Scientist: How does a small helical protein cover an oily surface bordered by acidic side chains? Nonpolar groups gain from being buried, while charges need water or a partner. That is the problem at this site on an SsgA family sporulation and cell division regulator from Streptosporangiaceae.

The target sequence is MSNREITKGITLWPTDRPDYPLAAVLSYRVSDPYAVRLAFVQGRKETVVYGFARMLLAAGLLDRAGQGDVTVAPHEEVDDYLVLTVTPEHGYPFALYAQREAVQDFLDRAFGLVPLGREYEHLDVNAAITALLREVAP

The starting 70-residue minibinder is RRYSRSERRNLRALRALIYMIAFEYGSIADPSPRELRKILRELRERTRGKDLSPSETRAELEDIYRSRVR

Co-folded model of the target and the binder:
């Protein structure tokens, strides 16, 4: 069925406090084929979760991508790193270094699960539109 | 912390459709939760009282999205 999932534990380094690394998990599910999740973790609990387009993450490996609550860009000087910026609903942007290889590995596995251009096979568009229009009639 | 499960489900479905639409136009969607709620509200206003097919509804959504992100 389409309950398959790719997860990757990664370390993120705040750009202003790189001596305080954060634990996070990237995840991709076939049932939500256009999206990825970045979840910050303390212990075994997800504290903050950001959902964004899989293509935003992929594009960010090549050039700055995103204008919302997640942006991704190559590090300007060190090719081994990316800069991820997340913006809390009620806060300032928070920039983090991520290892390019870890993100690339995650994306390789996610694209191996659902290839680029095959996402539509896993989204029931008519059902999704029907769900959007399901108002509570008085 | 106590918001509608129906609203959350609707916004998740809308986000998926927006990502799909953007991909088909060769672009990358990045709507905020606030933008998603505005798009959903407008879609409901445009479709109220009409018996649109899924493809007609999708066309309305595409028009709304393009007008707001430009």
């Amino acid at each position: 069925m389409s309950n398959r999932e790719i997860t990757k534990g990664i370390t993120l380094w705040p750009t202003d406090r790189p001596d305080y690394p954060l634990a996070a998990v990237l995840s991709y599910r076939v049932s939500d084929p256009y999206a990825v999740r970045l979840a910050f973790v303390q212990g075994r609990k997800e504290t903050v979760v950001y959902g964004f387009a899989r293509m935003l993450l992929a594009a960010g490996l090549l050039d700055r991508a995103g204008q919302g609550d997640v942006t991704v860009a190559p590090h300007e000087e060190v090719d081994d790193y990316l800069v991820l910026t997340v913006t809390p609903e009620h806060g300032y942007p928070f920039a983090l270094y991520a290892q390019r290889e870890a993100v690339q590995d995650f994306l390789d596995r996610a694209f191996g699960l659902v290839p680029l251009g095959r996402e539509y096979e896993h989204l029931d568009v008519n059902a999704a539109i029907t769900a959007l229009l399901r108002e509570v009639a008085p | 912390r106590r918001y509608s499960r129906s609203e959350r489900r609707n916004l998740r479905a809308l986000r998926a459709l927006i990502y799909m639409i953007a991909f088909e136009y060769g672009s990358i969607a990045d709507p905020s939760p606030r933008e998603l709620r505005k798009i959903l509200r407008e879609l409901r206003e445009r479709t109220r009282g009409k018996d649109l097919s899924p493809s007609e509804t999708r066309a309305e959504l595409e028009d709304i999205y393009r007008s707001r992100v430009r």

Colleague: Each structure and verdict on binding here is a prediction from a modelled interface, not a measurement. At the start, the binder's first helix lies against target Y34 and the stretch from L123 to L132, followed by a loop that reaches target L56 and Q67.

Scientist: That makes it the current lead. What happens with the binder mutations A13K, M20F and L43F?

Colleague: The modelled interface deteriorates sharply, and no reliable pose emerges. In the lead, A13 rests against target A128 and L132, M20 meets target Y34, L123 and V125, and second-helix L43 grazes target L132. Added bulk and charge may crowd these nonpolar contacts.

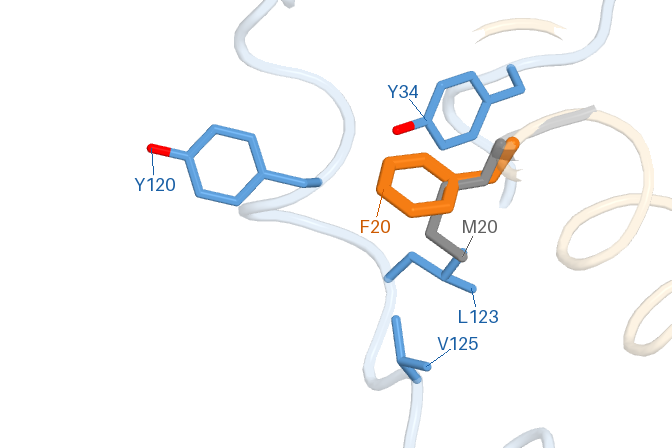
M20F overlaid on the lead's pose near target Y34, L123 and V125, with the old side chain gray, the new one orange and target residues blue. These views use one predicted model apiece and draw its polar contacts as dashes; the text follows the consensus of the predictions, so the two can differ.

Scientist: What about L14Y, R15Y and Y19R?

Colleague: The calculation strongly disfavors them and cannot place the binder with confidence. All sit in the first helix, where L14 touches target L132, R15 skims target G51, and Y19 covers target Y34, A35, F52 and A53. Arginine may suit that largely nonpolar patch poorly, though either new tyrosine could contribute.

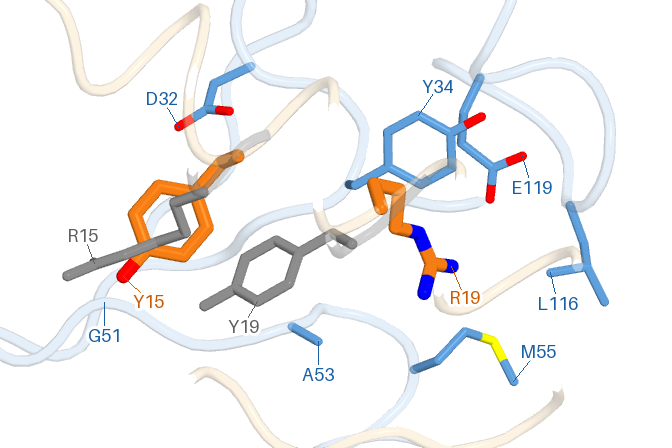
Y19R and R15Y on the lead's pose, near target D32, Y34, G51 and A53.

Scientist: And A13S, L14I, A16G and L40H?

Colleague: The predicted effect is negative. S13 and I14 still touch target L132, and H40 settles against it, but position 13 loses target A128 and binder L17 loses target L132. G16 no longer brushes target D32. New salt bridges to target D32 and E89 apparently don't compensate, and glycine may also loosen the helix.

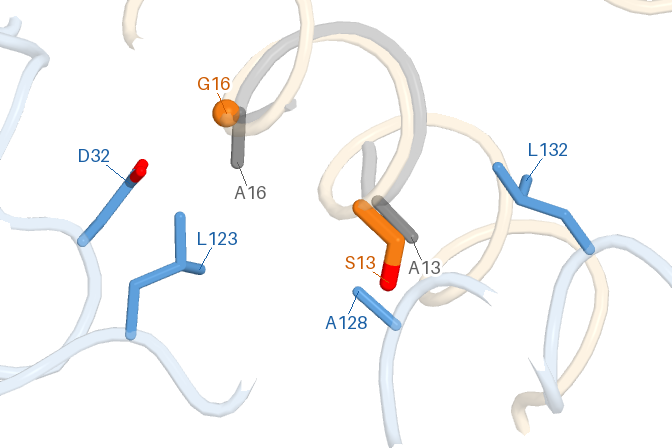
A13S and A16G with target D32, L123, A128 and L132.

Scientist: How do A16R, D30N and R58K fare?

Colleague: They are disfavored. R16 gains a salt bridge to target D32, loop residue N30 replaces a like-charge encounter with target D69 by a hydrogen bond, and K58 meets target V125. But binder L17 loses target L132 and binder I28 loses target M55, so the polar gains may cost nonpolar packing.

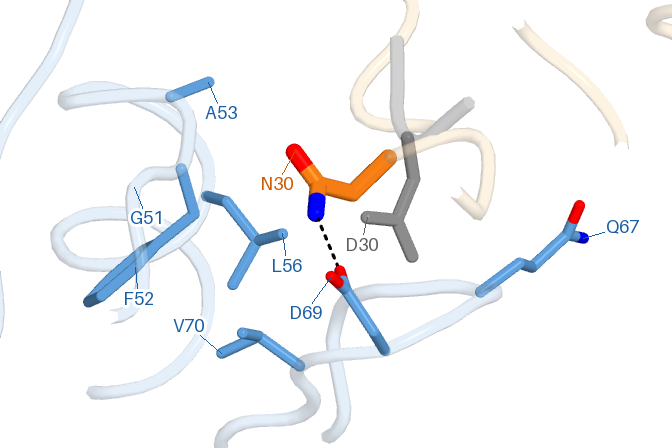
D30N among target F52, L56, Q67 and D69.

Scientist: Suppose we take R15K, Y19I, L40I and P54G.

Colleague: The predicted effect is strongly negative, with no dependable pose. The mutations remove the ring beside target Y34 and the third-helix proline against target N126, and alter light contacts with target G51 and L132. Isoleucine branches near the backbone and glycine is flexible, so helix stability could suffer too.

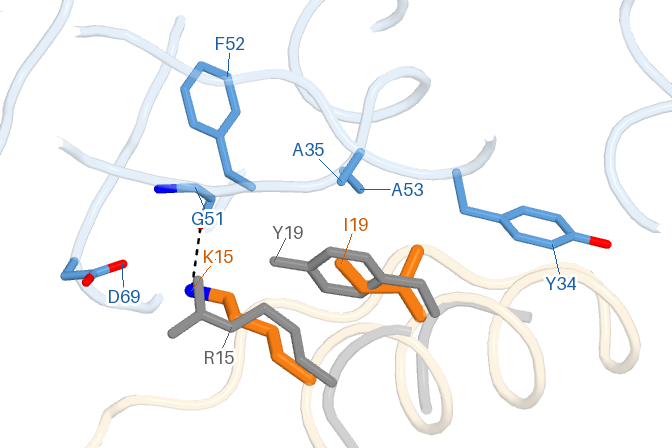
Y19I and R15K near target Y34, G51, F52 and A53.

Scientist: What does the pair A13I and L17W do?

Colleague: It is heavily disfavored, leaving the binding arrangement uncertain. These residues sit a helical turn apart, both facing target A128 and L132, and L17 also reaches target I129. Tryptophan may be too large for that space, but the pair doesn't separate its effect from isoleucine's.

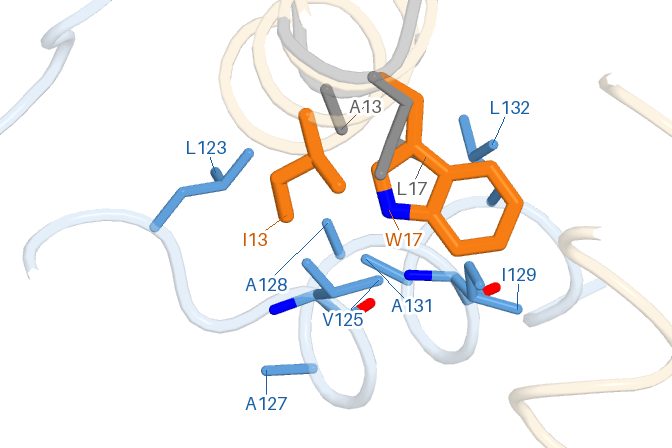
L17W and A13I superimposed on the lead's pose beside target A128, I129 and L132.

Scientist: And the aromatic set R15Y, Y19W and M20Y?

Colleague: The modelled interface deteriorates greatly, and no convincing pose remains. In the lead, Y19 and M20 both lean on target Y34, with R15 at the edge near target G51. Larger, stiffer side chains may not fit where a flexible methionine does.

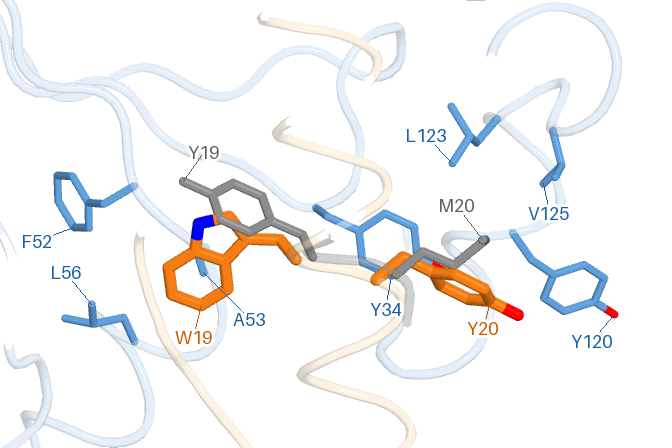
Y19W and M20Y on the lead's pose, with target Y34, F52, L123 and V125.

Scientist: How about A16L, L17Q, Y19L and M20I?

Colleague: The calculation goes strongly against them and yields no trustworthy pose. They reshape the middle of the first helix, which spans target Y34 to L132. Glutamine would bring a polar amide against target A128 and I129, a plausible cost, although no mutation is isolated.

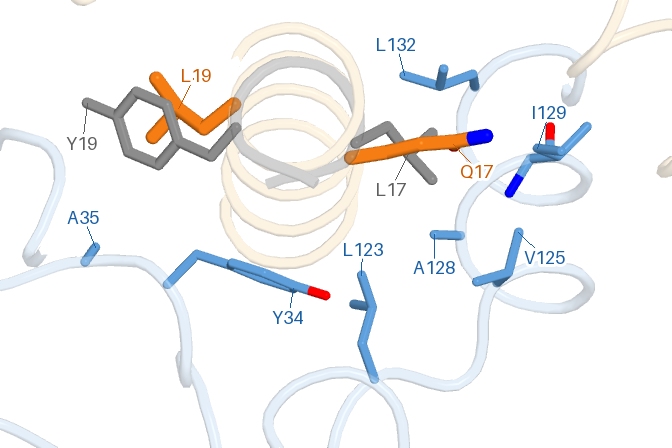
L17Q and Y19L overlaid on the lead's pose near target Y34, A35, I129 and L132.

Scientist: What follows from L17I, Y19R, D30H and L40M?

Colleague: A large negative predicted effect. R19 forms a salt bridge with target D32 but gives up target Y34, F52 and A53. H30 shifts to target F52 and A53, abandoning the hydrogen bonds to the backbone of target Q67 and G68. I17 loses target L132, which M40 now meets. The new contacts seem a poor exchange for the old.

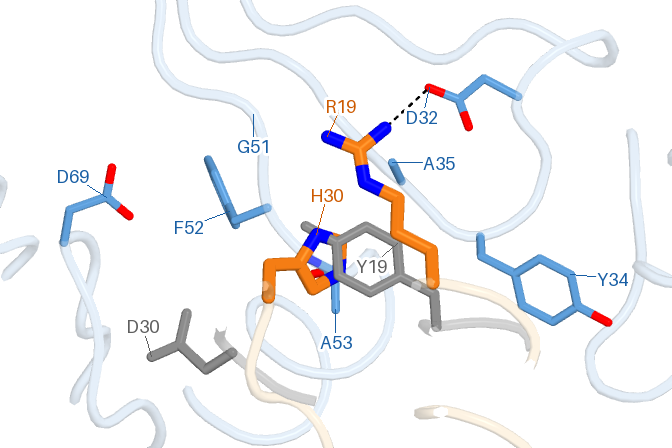
D30H and Y19R with target D32, Y34, F52 and A53.

Scientist: Consider R15G, A16W, D30N and P54A.

Colleague: That design is strongly disfavored, and its pose is unresolved. A16 lies just within reach of target D32, Y34 and L123, so tryptophan might collide there. Glycine may weaken the helix, while the other mutations alter contacts with target Q67 and N126.

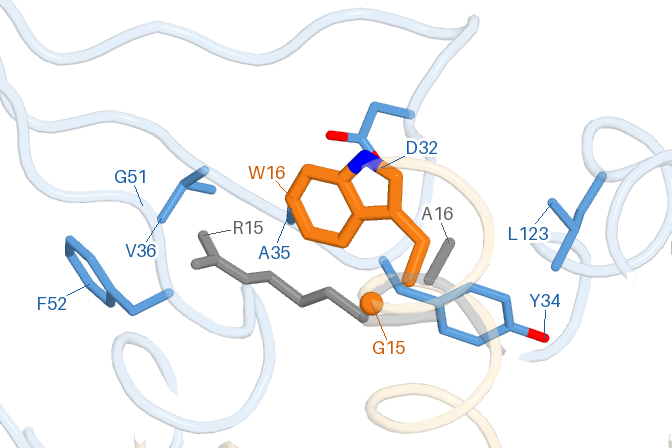
A16W and R15G placed on the lead's pose near target D32, Y34, G51 and L123.

Scientist: What about L17K with Y19L?

Colleague: The modelled interface deteriorates severely, with no secure placement. Lysine would put a charge where leucine meets target A128, I129 and L132, none of which offers a countercharge. That is a reasonable suspect, but the smaller side chain beside target Y34 isn't assessed separately.

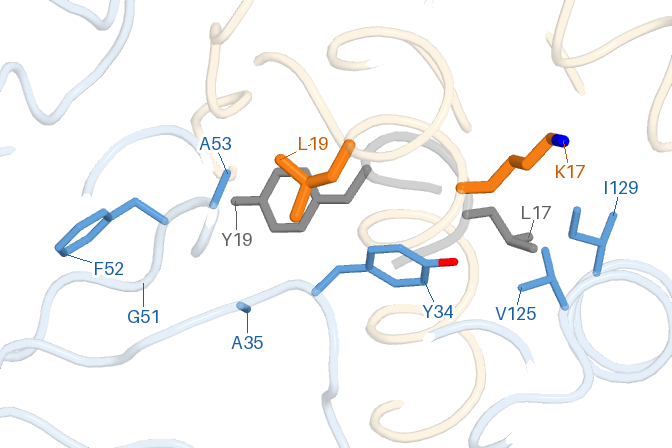
Y19L and L17K with target Y34, A53, V125 and I129.

Scientist: And Y19I, F23Q, D30N and P54E?

Colleague: The predicted effect is markedly negative, again without a reliable pose. The first helix loses both rings that meet target Y34, while the contacts with the target's Q67 loop and N126 change chemistry. With no new contacts to inspect, the cause stays open.

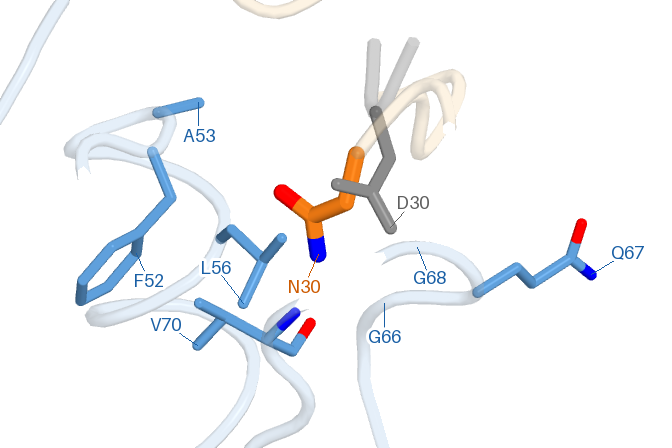
D30N on the lead's pose beside target L56, Q67 and G68.

Scientist: How do Y19F, M20Y and R58K compare?

Colleague: They are strongly disfavored, with no well-defined pose. Y19F only removes a hydroxyl, and R58K keeps the charge at a glancing contact with target I129. M20Y is more drastic, and like the earlier rings at position 20 it may crowd target Y34, L123 and V125.

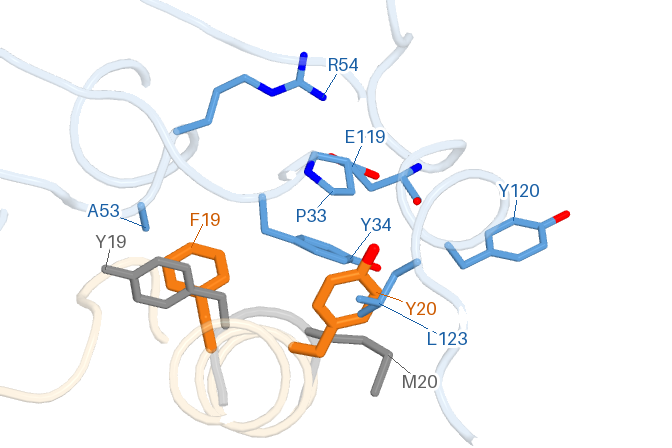
M20Y and Y19F superimposed on the lead's pose near target Y34, A53 and L123.

Scientist: What happens with Y19L, S32T, P33N and T57K?

Colleague: The modelled interface improves, making this the current lead. L19 keeps target Y34, A35 and A53 while releasing F52. Binder positions 32 and 33 had no steady contact, but T32 now meets target G68 and D69, and N33 grazes target D69 and E89. K57 retains target I129 and L133, presumably through its hydrocarbon stem. Binder R37 gains a salt bridge to target E89, though binder A13 and L17 draw away from target L132. Credit is shared, but leucine is evidently tolerated at 19, so the earlier Y19L designs may have suffered from their other mutations.

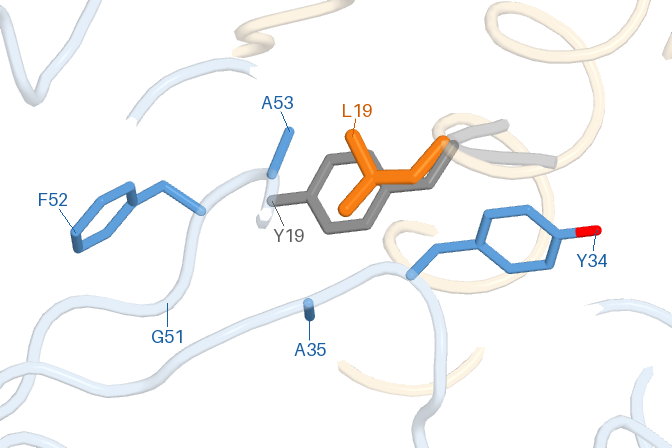
Y19L against target Y34, A35, F52 and A53.

Scientist: From that lead, what do Y3L, A16E and L17Y do?

Colleague: The calculation disfavors them by a wide margin and finds no credible pose. Y3L removes a loop residue's hydrogen bond to target E89, and A16E puts an acid near target D32. Tyrosine may also overfill L17's place against target V125, A128 and I129.

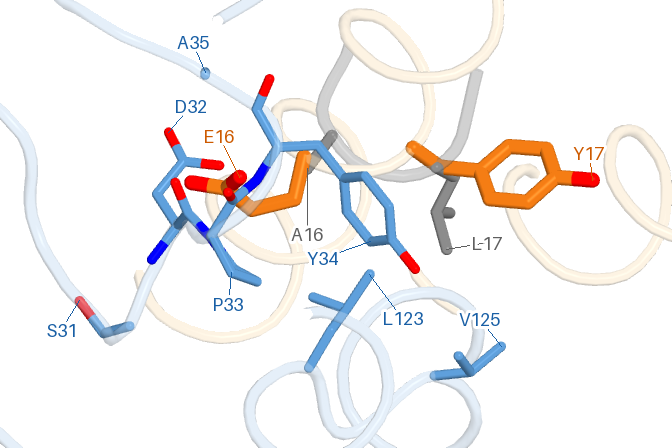
L17Y and A16E overlaid on the lead's pose near target D32, Y34, L123 and V125.

Scientist: And A16S, F23Q and R70Q?

Colleague: The predicted effect is positive, and the current lead now carries them. S16 turns a faint contact with target D32 into a hydrogen bond. Q23 gives up the phenylalanine's contacts with target M55, L116 and G117, but keeps target Y34 and hydrogen-bonds to target E119. Terminal position 70 has no steady contact either way. Neutral donors seem to suit this acidic rim, although F23Q also appeared in a disfavored combination.

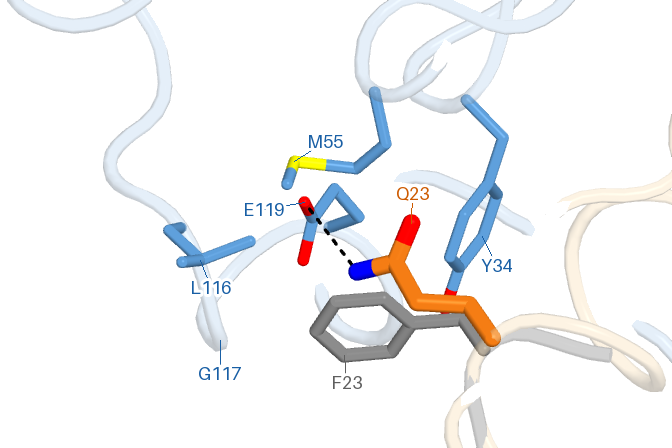
F23Q with target Y34, M55, L116 and E119.

Scientist: What about A13I and P54D?

Colleague: The calculation favors them, so both join the current lead. Where alanine only brushed target L132, I13 nestles against it and target A128. D54 keeps the contact with target N126 and adds a hydrogen bond that proline cannot make. Binder R58 gains target I129 as binder L61 loses it, and binder R37's salt bridge disappears. Either mutation could explain the gain. In hindsight, tryptophan looks the likelier problem in the A13I and L17W pair, though the background differed.

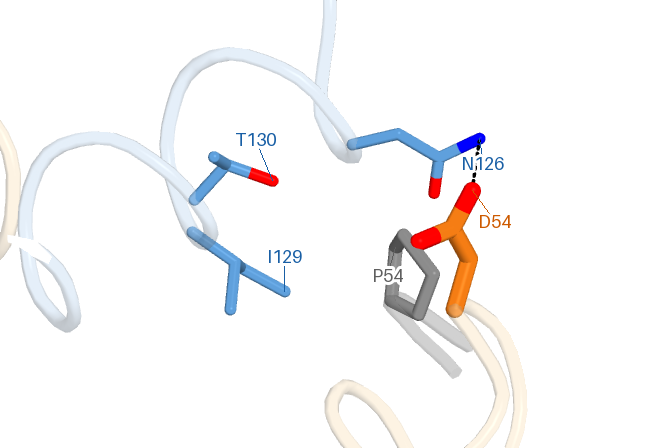
P54D beside target N126, I129 and T130.

Scientist: How do N10D and R34E turn out?

Colleague: The modelled interface is essentially unchanged, so the current lead stays. D10 touches target L132 as asparagine did. In the binder's second helix, R34 only skimmed target E89 and H90, and E34 has no steady contact. These positions may be too peripheral for charge to matter much.

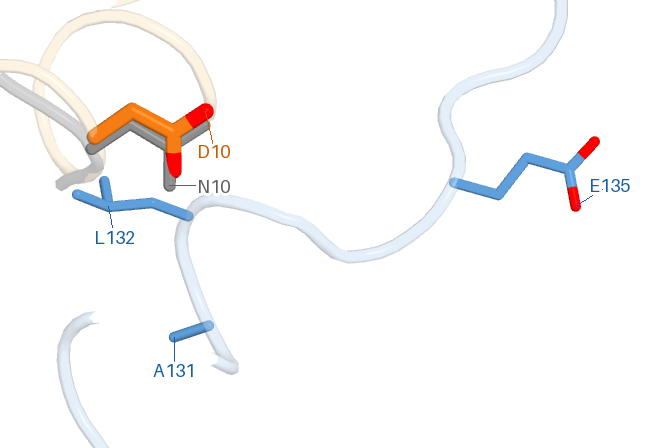
N10D near target A131, L132 and E135.

Scientist: So which design is best overall?

Colleague: The one carrying A13I, A16S, Y19L, F23Q, S32T, P33N, P54D, T57K and R70Q. Its modelled interface is confident and greatly improved over the start.

Its sequence is RRYSRSERRNLRILRSLILMIAQEYGSIADPTNRELRKILRELRERTRGKDLSDSEKRAELEDIYRSRVQ

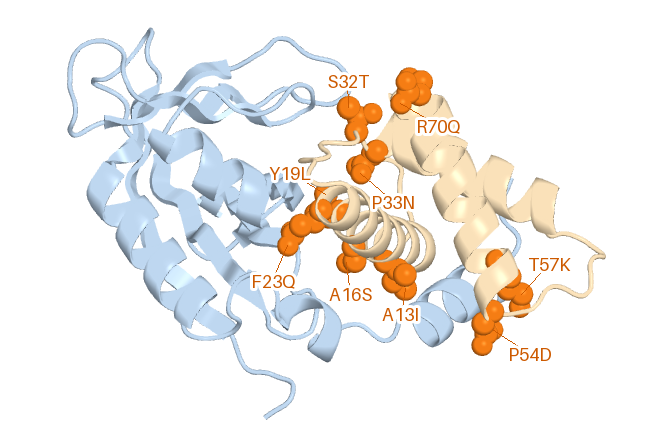
The whole final complex, with the target pale blue, the binder pale orange and side chains that differ from the start as orange spheres.

Scientist: What does this target want from a binder?

Colleague: The predictions favor a nonpolar core of moderate-sized side chains. Binder I13, L14 and L17 cover the target helix from V125 to L132, supported by binder L40, L43 and K57 around target L132 and L133. Binder L19 and M20 meet target Y34, and binder I28 covers target M55 and L56.

Around that core, they favor well-placed hydrogen bonds: binder S16 to target D32, Q23 to target E119, Y3 to target E89, D54 to target N126, and D30 and R44 to the target's backbone.

Every design replacing binder L17 or M20 is strongly disfavored, though always alongside other mutations. The predictions therefore argue for keeping both, and against rings or charges at 17, rings at 20, large side chains at 16, and salt bridges gained at the expense of nonpolar packing.